User: The target is sulfur reduction protein DsrE.

Target sequence: MAKKLFILCTHGPEDGERAIIPFVMATAAQASDVEVVMGFQAEGVKLADKGNLAKVSAPNFPAFADLVAAYIEGGGKMLVCGPCVKTYGIDPAKDFHEGAVVVGAATFVEEAVNANSSLVY

Starting nanobody, numbered sequentially: EVQLVESGGGLVQTGDSLRLSCAASGSTDNIEIMAWFRQAPGKQRELVARVRDDGSIKYADFAKVRFTISRDTAKQTVYLQMSSLRPEDTAVYYCAVLANLLLYWGQGTQVTVSS

Structure prediction before any mutation:
Amino acid sequence: MAKKLFILCTHGPEDGERAIIPFVMATAAQASDVEVVMGFQAEGVKLADKGNLAKVSAPNFPAFADLVAAYIEGGGKMLVCGPCVKTYGIDPAKDFHEGAVVVGAATFVEEAVNANSSLVY
Amino acid sequence: EVQLVESGGGLVQTGDSLRLSCAASGSTDNIEIMAWFRQAPGKQRELVARVRDDGSIKYADFAKVRFTISRDTAKQTVYLQMSSLRPEDTAVYYCAVLANLLLYWGQGTQVTVSS
Repeated sequence: MAKKLFILCTHGPEDGERAIIPFVMATAAQASDVEVVMGFQAEGVKLADKGNLAKVSAPNFPAFADLVAAYIEGGGKMLVCGPCVKTYGIDPAKDFHEGAVVVGAATFVEEAVNANSSLVY
Repeated sequence: EVQLVESGGGLVQTGDSLRLSCAASGSTDNIEIMAWFRQAPGKQRELVARVRDDGSIKYADFAKVRFTISRDTAKQTVYLQMSSLRPEDTAVYYCAVLANLLLYWGQGTQVTVSS
């Protein structure tokens, strides 16, 4: 049985490194036979919005769009906080990456508790 | 930037062998992982095997006995030798390479195993 990693993202374009590094870790986990689920809360929900791909950057890291594409290609799940989505005016039907879904707090807790480890950014 | 070229897929019969190849080119001086994944219709993409830059290898449980991953570091090429193929091995096989903090995916090569 593959091990499972839960990664919670709380930063968006306002903090490029904290927005990008979780995707670096997520895709490295995928390549390492680790099942990954990414959760997004607070400003981190902006990372689930296709319109923000060009707004997220950090020096010495790959392009954010490339990291997101790699994660999705690997079948990665994106679980997104509903109230936070509303706060930032994101429309899940129009703006989300493929496979991103709005979930409630119970789902975040279950994913974190059932993972072998969790990382928070 | 890294480019990946997969080859070796095809239609074969139960019990046959196939060897898949994936050549990485471009900015290949920091390859950390080379791996094979597969995706059957209606299923999630799953790891078959991976080899790290330190030579360590990991196989999925279904692959441990029948498949062998190997790497030619001079050619930056990863191979998957598949033996005793079964219909359930039918899938698109994808090369994946983690290099320079980015995971690159190949376009995939179809393997079809008939009865």

Expert: All structures here are computed, so every effect on binding is a prediction, not a measurement.

User: True or false: D29S, N30D, M34S and N100S would boost the binder's affinity.

Expert: False; predicted affinity falls sharply, and no reliable pose emerges. The three CDR1 residues have no steady target contact in the parent, and CDR3's N100 only grazes target P62, so the contacts don't explain the loss.

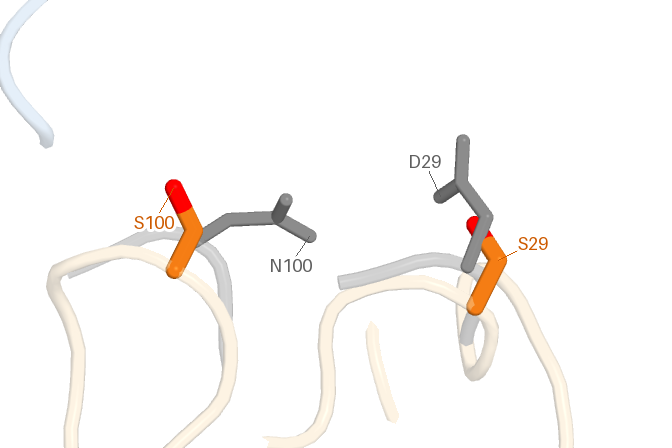
N100S and D29S, with no target residue near enough to draw; close-ups show old side chains gray, new ones orange and target residues blue. Throughout, dashed lines are the polar contacts of just the one model drawn; a bond that most other predictions lack is treated as absent in the text.

User: Is the variant with L98Y, N100H, L102F and L103R a downgrade from the parent?

Expert: Yes, a large predicted downgrade, without a credible pose. In the parent's CDR3, L98 rests on target A28, L102 on P62, D66 and L67, and L103 on T27 and A31. This mostly nonpolar surface may accommodate extra bulk and charge poorly.

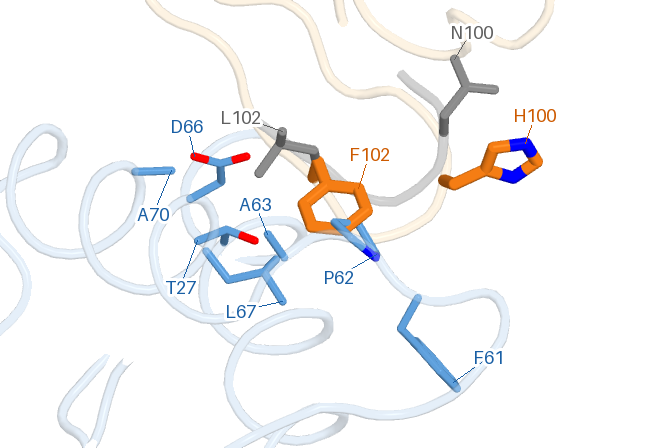
N100H and L102F, overlaid on the parent's pose, near target P62, D66 and L67.

User: Are L101V and L103A favourable for binding?

Expert: No, strongly unfavourable in the model, which finds no dependable pose. The parent's L101, also in CDR3, lies against target V24, F61 and P62. Shortening both leucines plausibly leaves gaps in the hydrophobic packing.

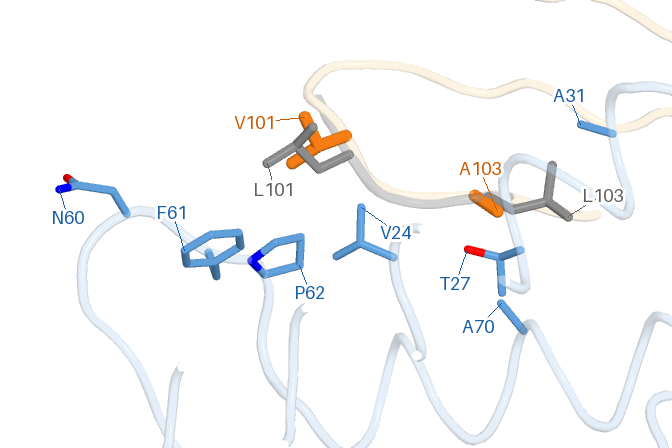
L101V and L103A, overlaid on the parent's pose, near target V24, T27 and A31.

User: True or false: I33R, L101I, L102F and L103T would raise affinity.

Expert: False; computed affinity drops steeply and the pose is uncertain. Binder I33, in CDR1, touches target A31, whose methyl group offers arginine no charge partner. Three contacting leucines also change shape, so the blame can't be assigned.

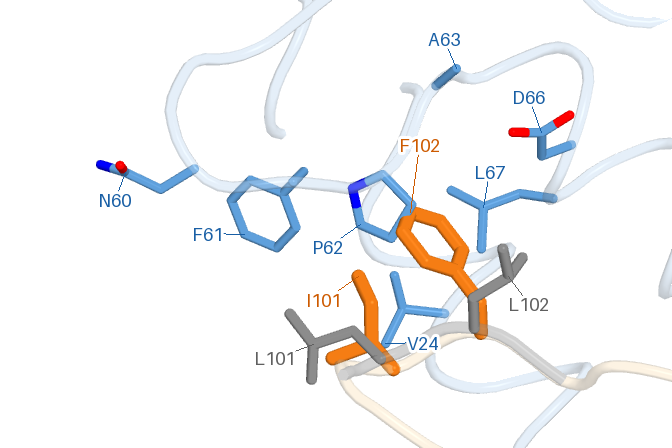
L102F and L101I, overlaid on the parent's pose, near target V24, P62 and L67.

User: Would I33F, K58Y, L98Y and L103Q be a step down?

Expert: Yes, a big one by prediction, with no convincing pose. Tyrosine cannot keep the salt bridge from CDR2's K58 to target D33, and glutamine puts a polar group where leucine meets target T27 and A31. Either could contribute, as could the other two new rings.

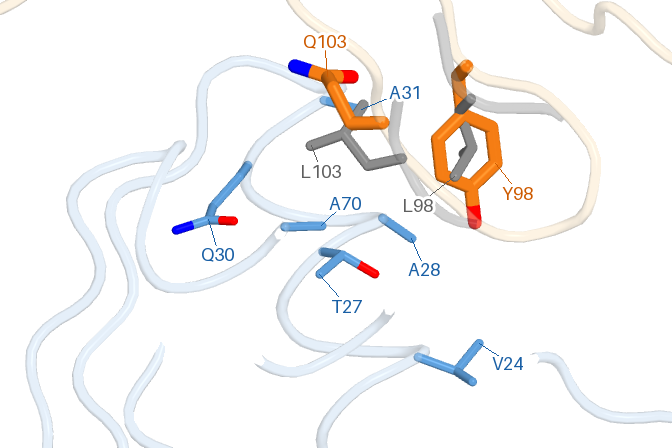
L103Q and L98Y near target T27, A28 and A31.

User: Do R50A, L98E, L101P and L102F help binding?

Expert: No, they are predicted to harm it badly, leaving the pose unresolved. CDR2's R50 only brushes target A31, so the CDR3 edits seem likelier causes: glutamate brings charge to the contact with target A28, and proline constrains the loop's backbone.

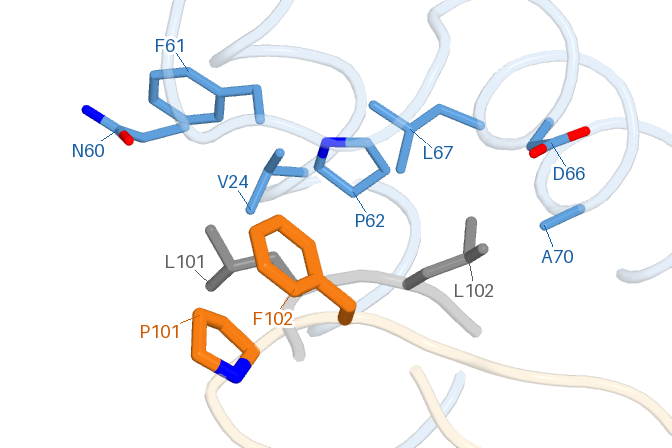
L101P and L102F near target V24, F61, P62 and L67.

User: True or false: L101D with L102F would strengthen binding.

Expert: False; modelled binding is far weaker, with no trustworthy pose. Aspartate would be costly to bury against target V24 and F61. However, L102F has accompanied a large loss each time, so it may matter too.

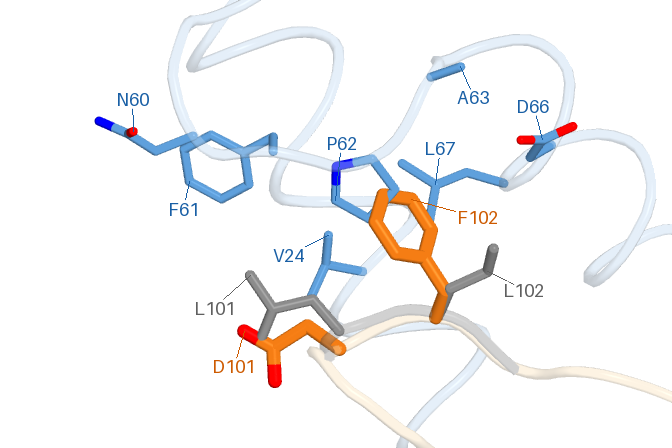
L101D and L102F, overlaid on the parent's pose, near target V24, F61 and P62.

User: Should I33F, L101F, L102W and L103R count as a downgrade?

Expert: Yes, a severe predicted downgrade, and no pose is well supported. Four aliphatic side chains that touch the target give way to three rings and an arginine, which may crowd the surface from target A31 across to P62.

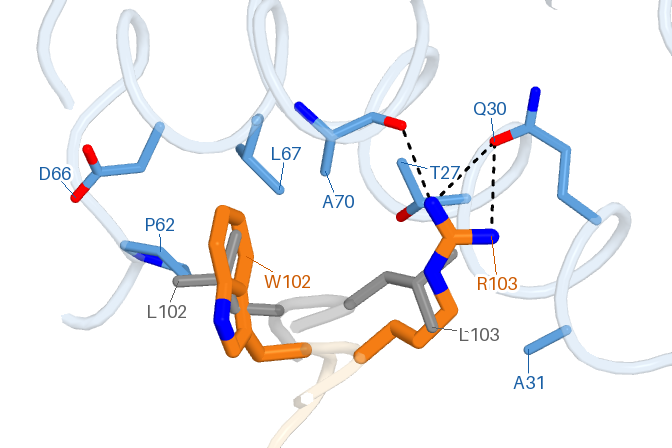
L102W and L103R near target T27, A31, P62 and L67.

User: Is L98F with L101N a favourable change?

Expert: Yes, predicted binding improves, and this variant becomes the parent. F98 keeps leucine's contact with target A28 and adds T27, suggesting that the ring covers more of the helix. N101 retains target V24 and P62 but loses F61. Neither edit is tested alone, so they share the credit.

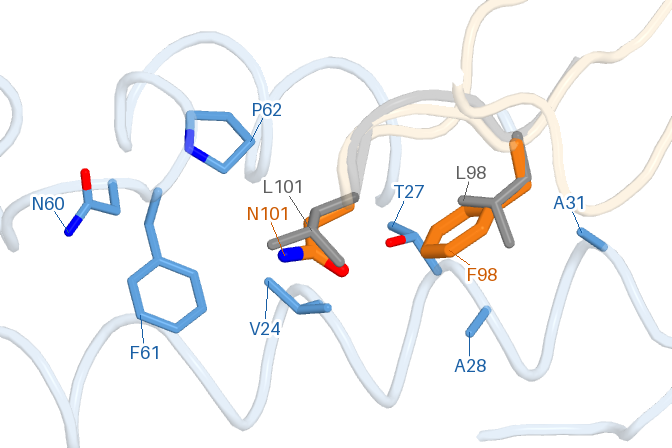
L101N and L98F near target V24, T27, A28 and P62.

User: True or false: D53S, F98L, A99P and N101L would increase affinity.

Expert: False; expected affinity plunges, with no reliable pose. Two edits undo the previous gain, giving up the ring against target T27 and A28. Binder D53 in CDR2 and A99 in CDR3 have no steady contacts, though proline could distort the loop.

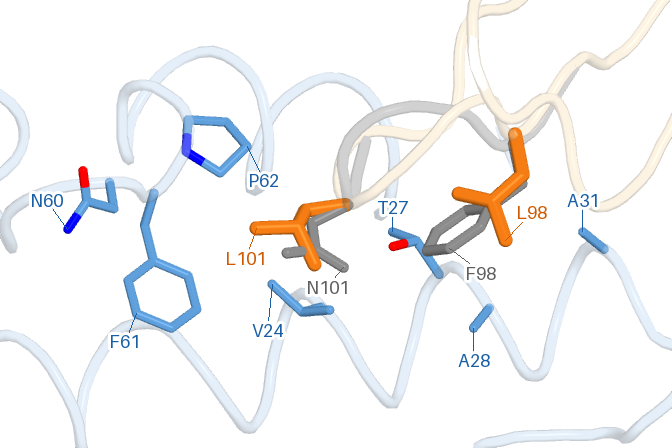
N101L and F98L near target V24, T27, A28 and P62.

User: Is the variant with T28I, D29G, M34A and R50F a downgrade?

Expert: No, a large predicted upgrade, and it becomes the parent. F50 sits against target S32, where arginine only skimmed A31, and framework R45 regains a hydrogen bond to the backbone of target E73. A neutral ring may suit this helix end better. The three CDR1 positions make no steady contact before or after, but could help by reshaping their loop.

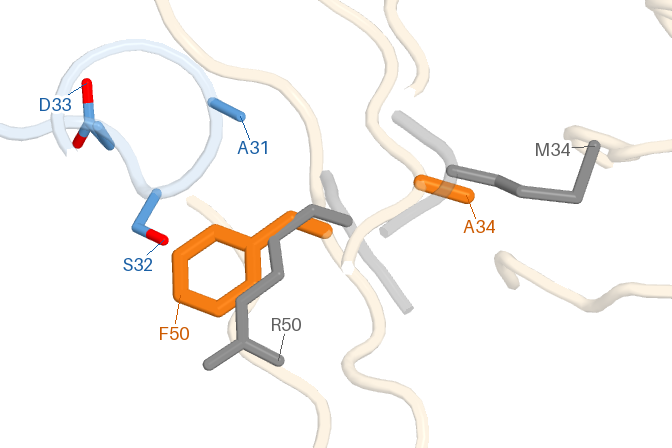
R50F and M34A near target A31, S32 and D33.

User: Are I33L, F50G, F98S and L103Y good for binding?

Expert: No, highly unfavourable as computed, and the pose is indeterminate. Glycine and serine remove the rings that cover target S32, T27 and A28, probably sacrificing packing that a tyrosine at binder position 103 cannot replace.

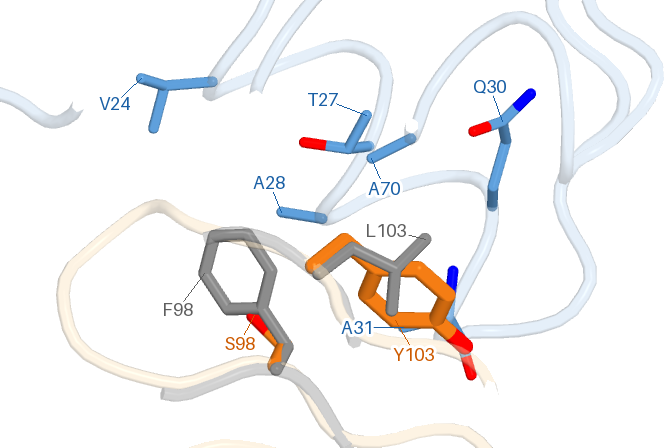
L103Y and F98S, overlaid on the parent's pose, near target T27, A28 and A31.

User: True or false: I33Q, F50N, F98V and N101I would tighten binding.

Expert: False; predicted binding weakens greatly. Binder Q33 trades packing on target A31 for a hydrogen bond to S32, and I101 keeps target V24 and P62. But N50 only grazes target A31 and S32, and V98 leaves T27 and A28, scarcely reaching A31. The hydrogen bond apparently cannot offset losing both rings.

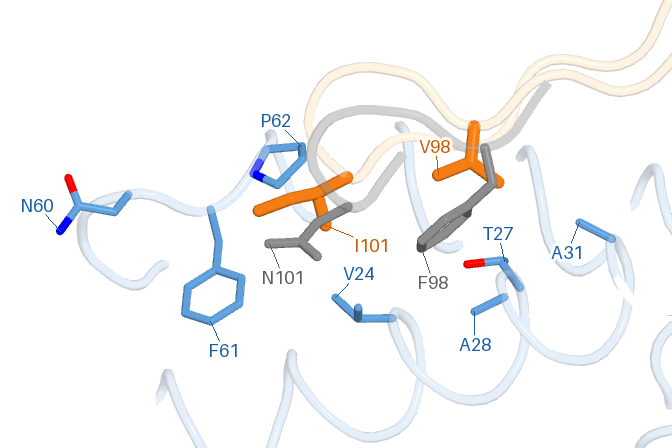
N101I and F98V near target V24, T27, A28 and P62.

User: Would F50Y with L103I be a step down from the parent?

Expert: Yes, a steep one in the prediction. Y50 still meets target S32, and I103 adds target Q30 and A70 to T27 and A31, so the contacts don't explain it. The added hydroxyl or isoleucine's branching near the backbone may fit poorly; touching more residues need not mean fitting better.

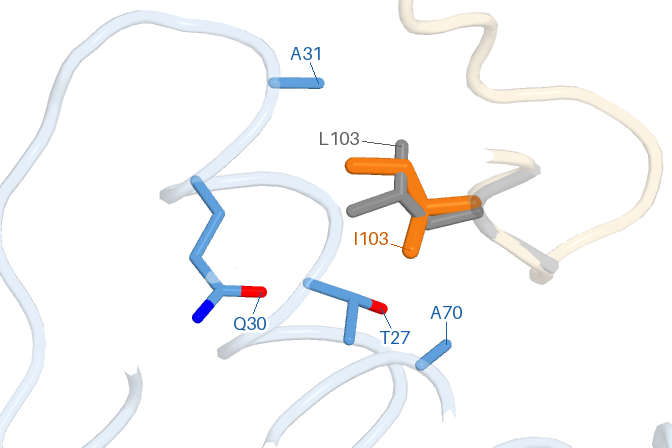
L103I near target T27, Q30, A31 and A70.

User: Do I28T, F50R, F98L and N101L favour binding?

Expert: No, predicted binding is much worse, with no credible pose. All four restore starting residues, removing the rings at target S32, T27 and A28. The remaining D29G and M34A appear unable to sustain the gains by themselves.

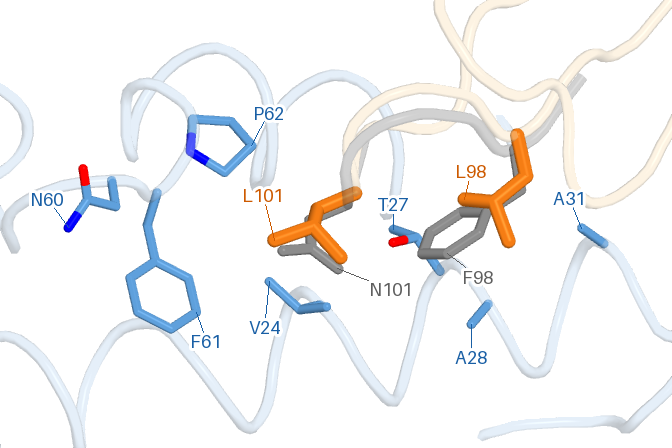
N101L and F98L near target V24, A28, F61 and P62.

User: True or false: I33E, F50P, L102R and L103Y would improve affinity.

Expert: False; modelled affinity falls heavily and the pose is unsettled. Charges replace the hydrophobic side chains against target A31 and L67, while proline removes the aromatic contact with S32. Arginine might in principle pair with target D66, but nothing here supports that.

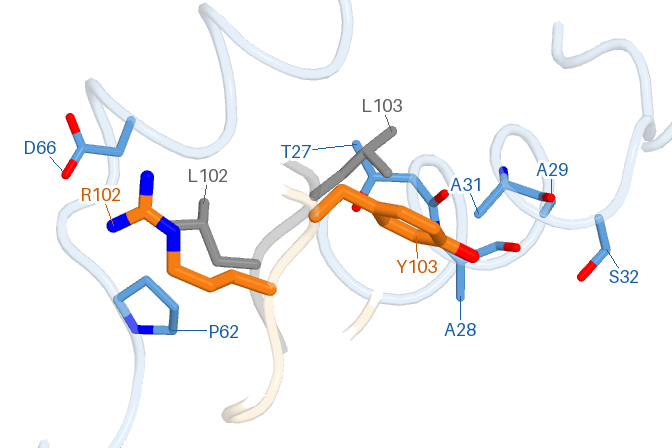
L103Y and L102R, overlaid on the parent's pose, near target A31, P62 and D66.

User: Is the variant with I33V, F98Y, L102I and L103K a downgrade?

Expert: Yes, a major predicted downgrade, lacking a dependable pose. Three edits are chemically modest, but lysine brings charge to the contact with target T27 and A31. It is a plausible cause, though every variant with tyrosine at binder position 98 also fares badly.

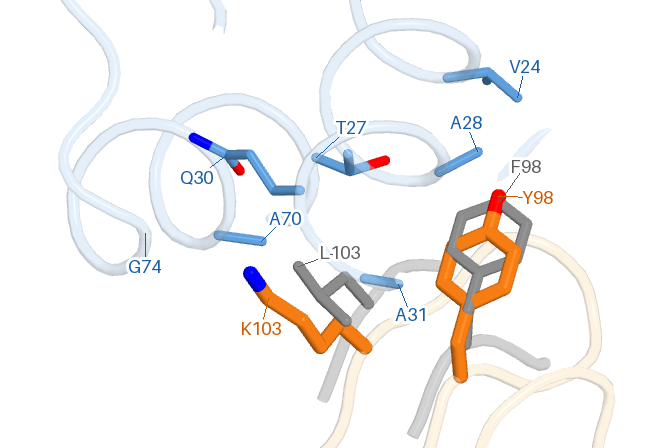
F98Y and L103K near target T27, A28 and A31.

User: Which design is best overall?

Expert: The one carrying T28I, D29G, M34A, R50F, L98F and L101N. It is predicted to bind far better than the start, with a confidently modelled interface.

Final sequence: EVQLVESGGGLVQTGDSLRLSCAASGSIGNIEIAAWFRQAPGKQRELVAFVRDDGSIKYADFAKVRFTISRDTAKQTVYLQMSSLRPEDTAVYYCAVFANNLLYWGQGTQVTVSS

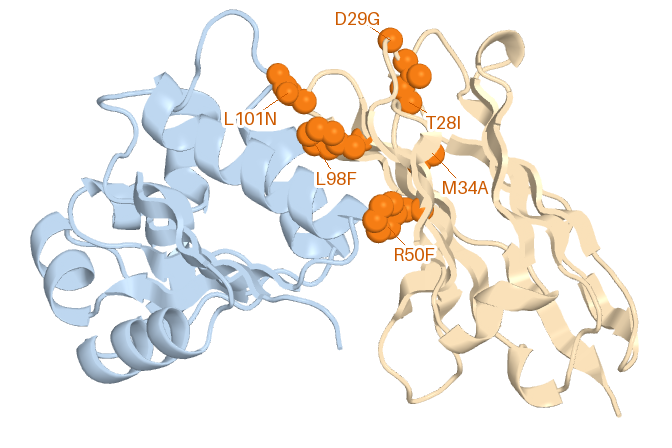
The final complex, with the target pale blue, the binder pale orange and side chains that differ from the start as orange spheres.

User: What does this target want from a binder?

Expert: The predictions favour mostly hydrophobic packing against its helices. In CDR3, that means F98 on target T27 and A28, L102 on P62, D66 and L67, and L103 on T27 and A31, with neutral, polar N101 accepted beside V24 and P62. Binder I33 covers target A31, and F50 covers S32.

The framework contributes too: L47 rests on target D33, R45 hydrogen-bonds to the backbone of E73, and W105 bonds to the backbone of A70 while lying against E73 and G74.

The predictions argue against charges or prolines at the CDR packing positions, shrinking either phenylalanine or swapping it for tyrosine, and replacing I33, L102 or L103, even with similar residues. Since every variant combines edits, these preferences are inferences about the individual positions.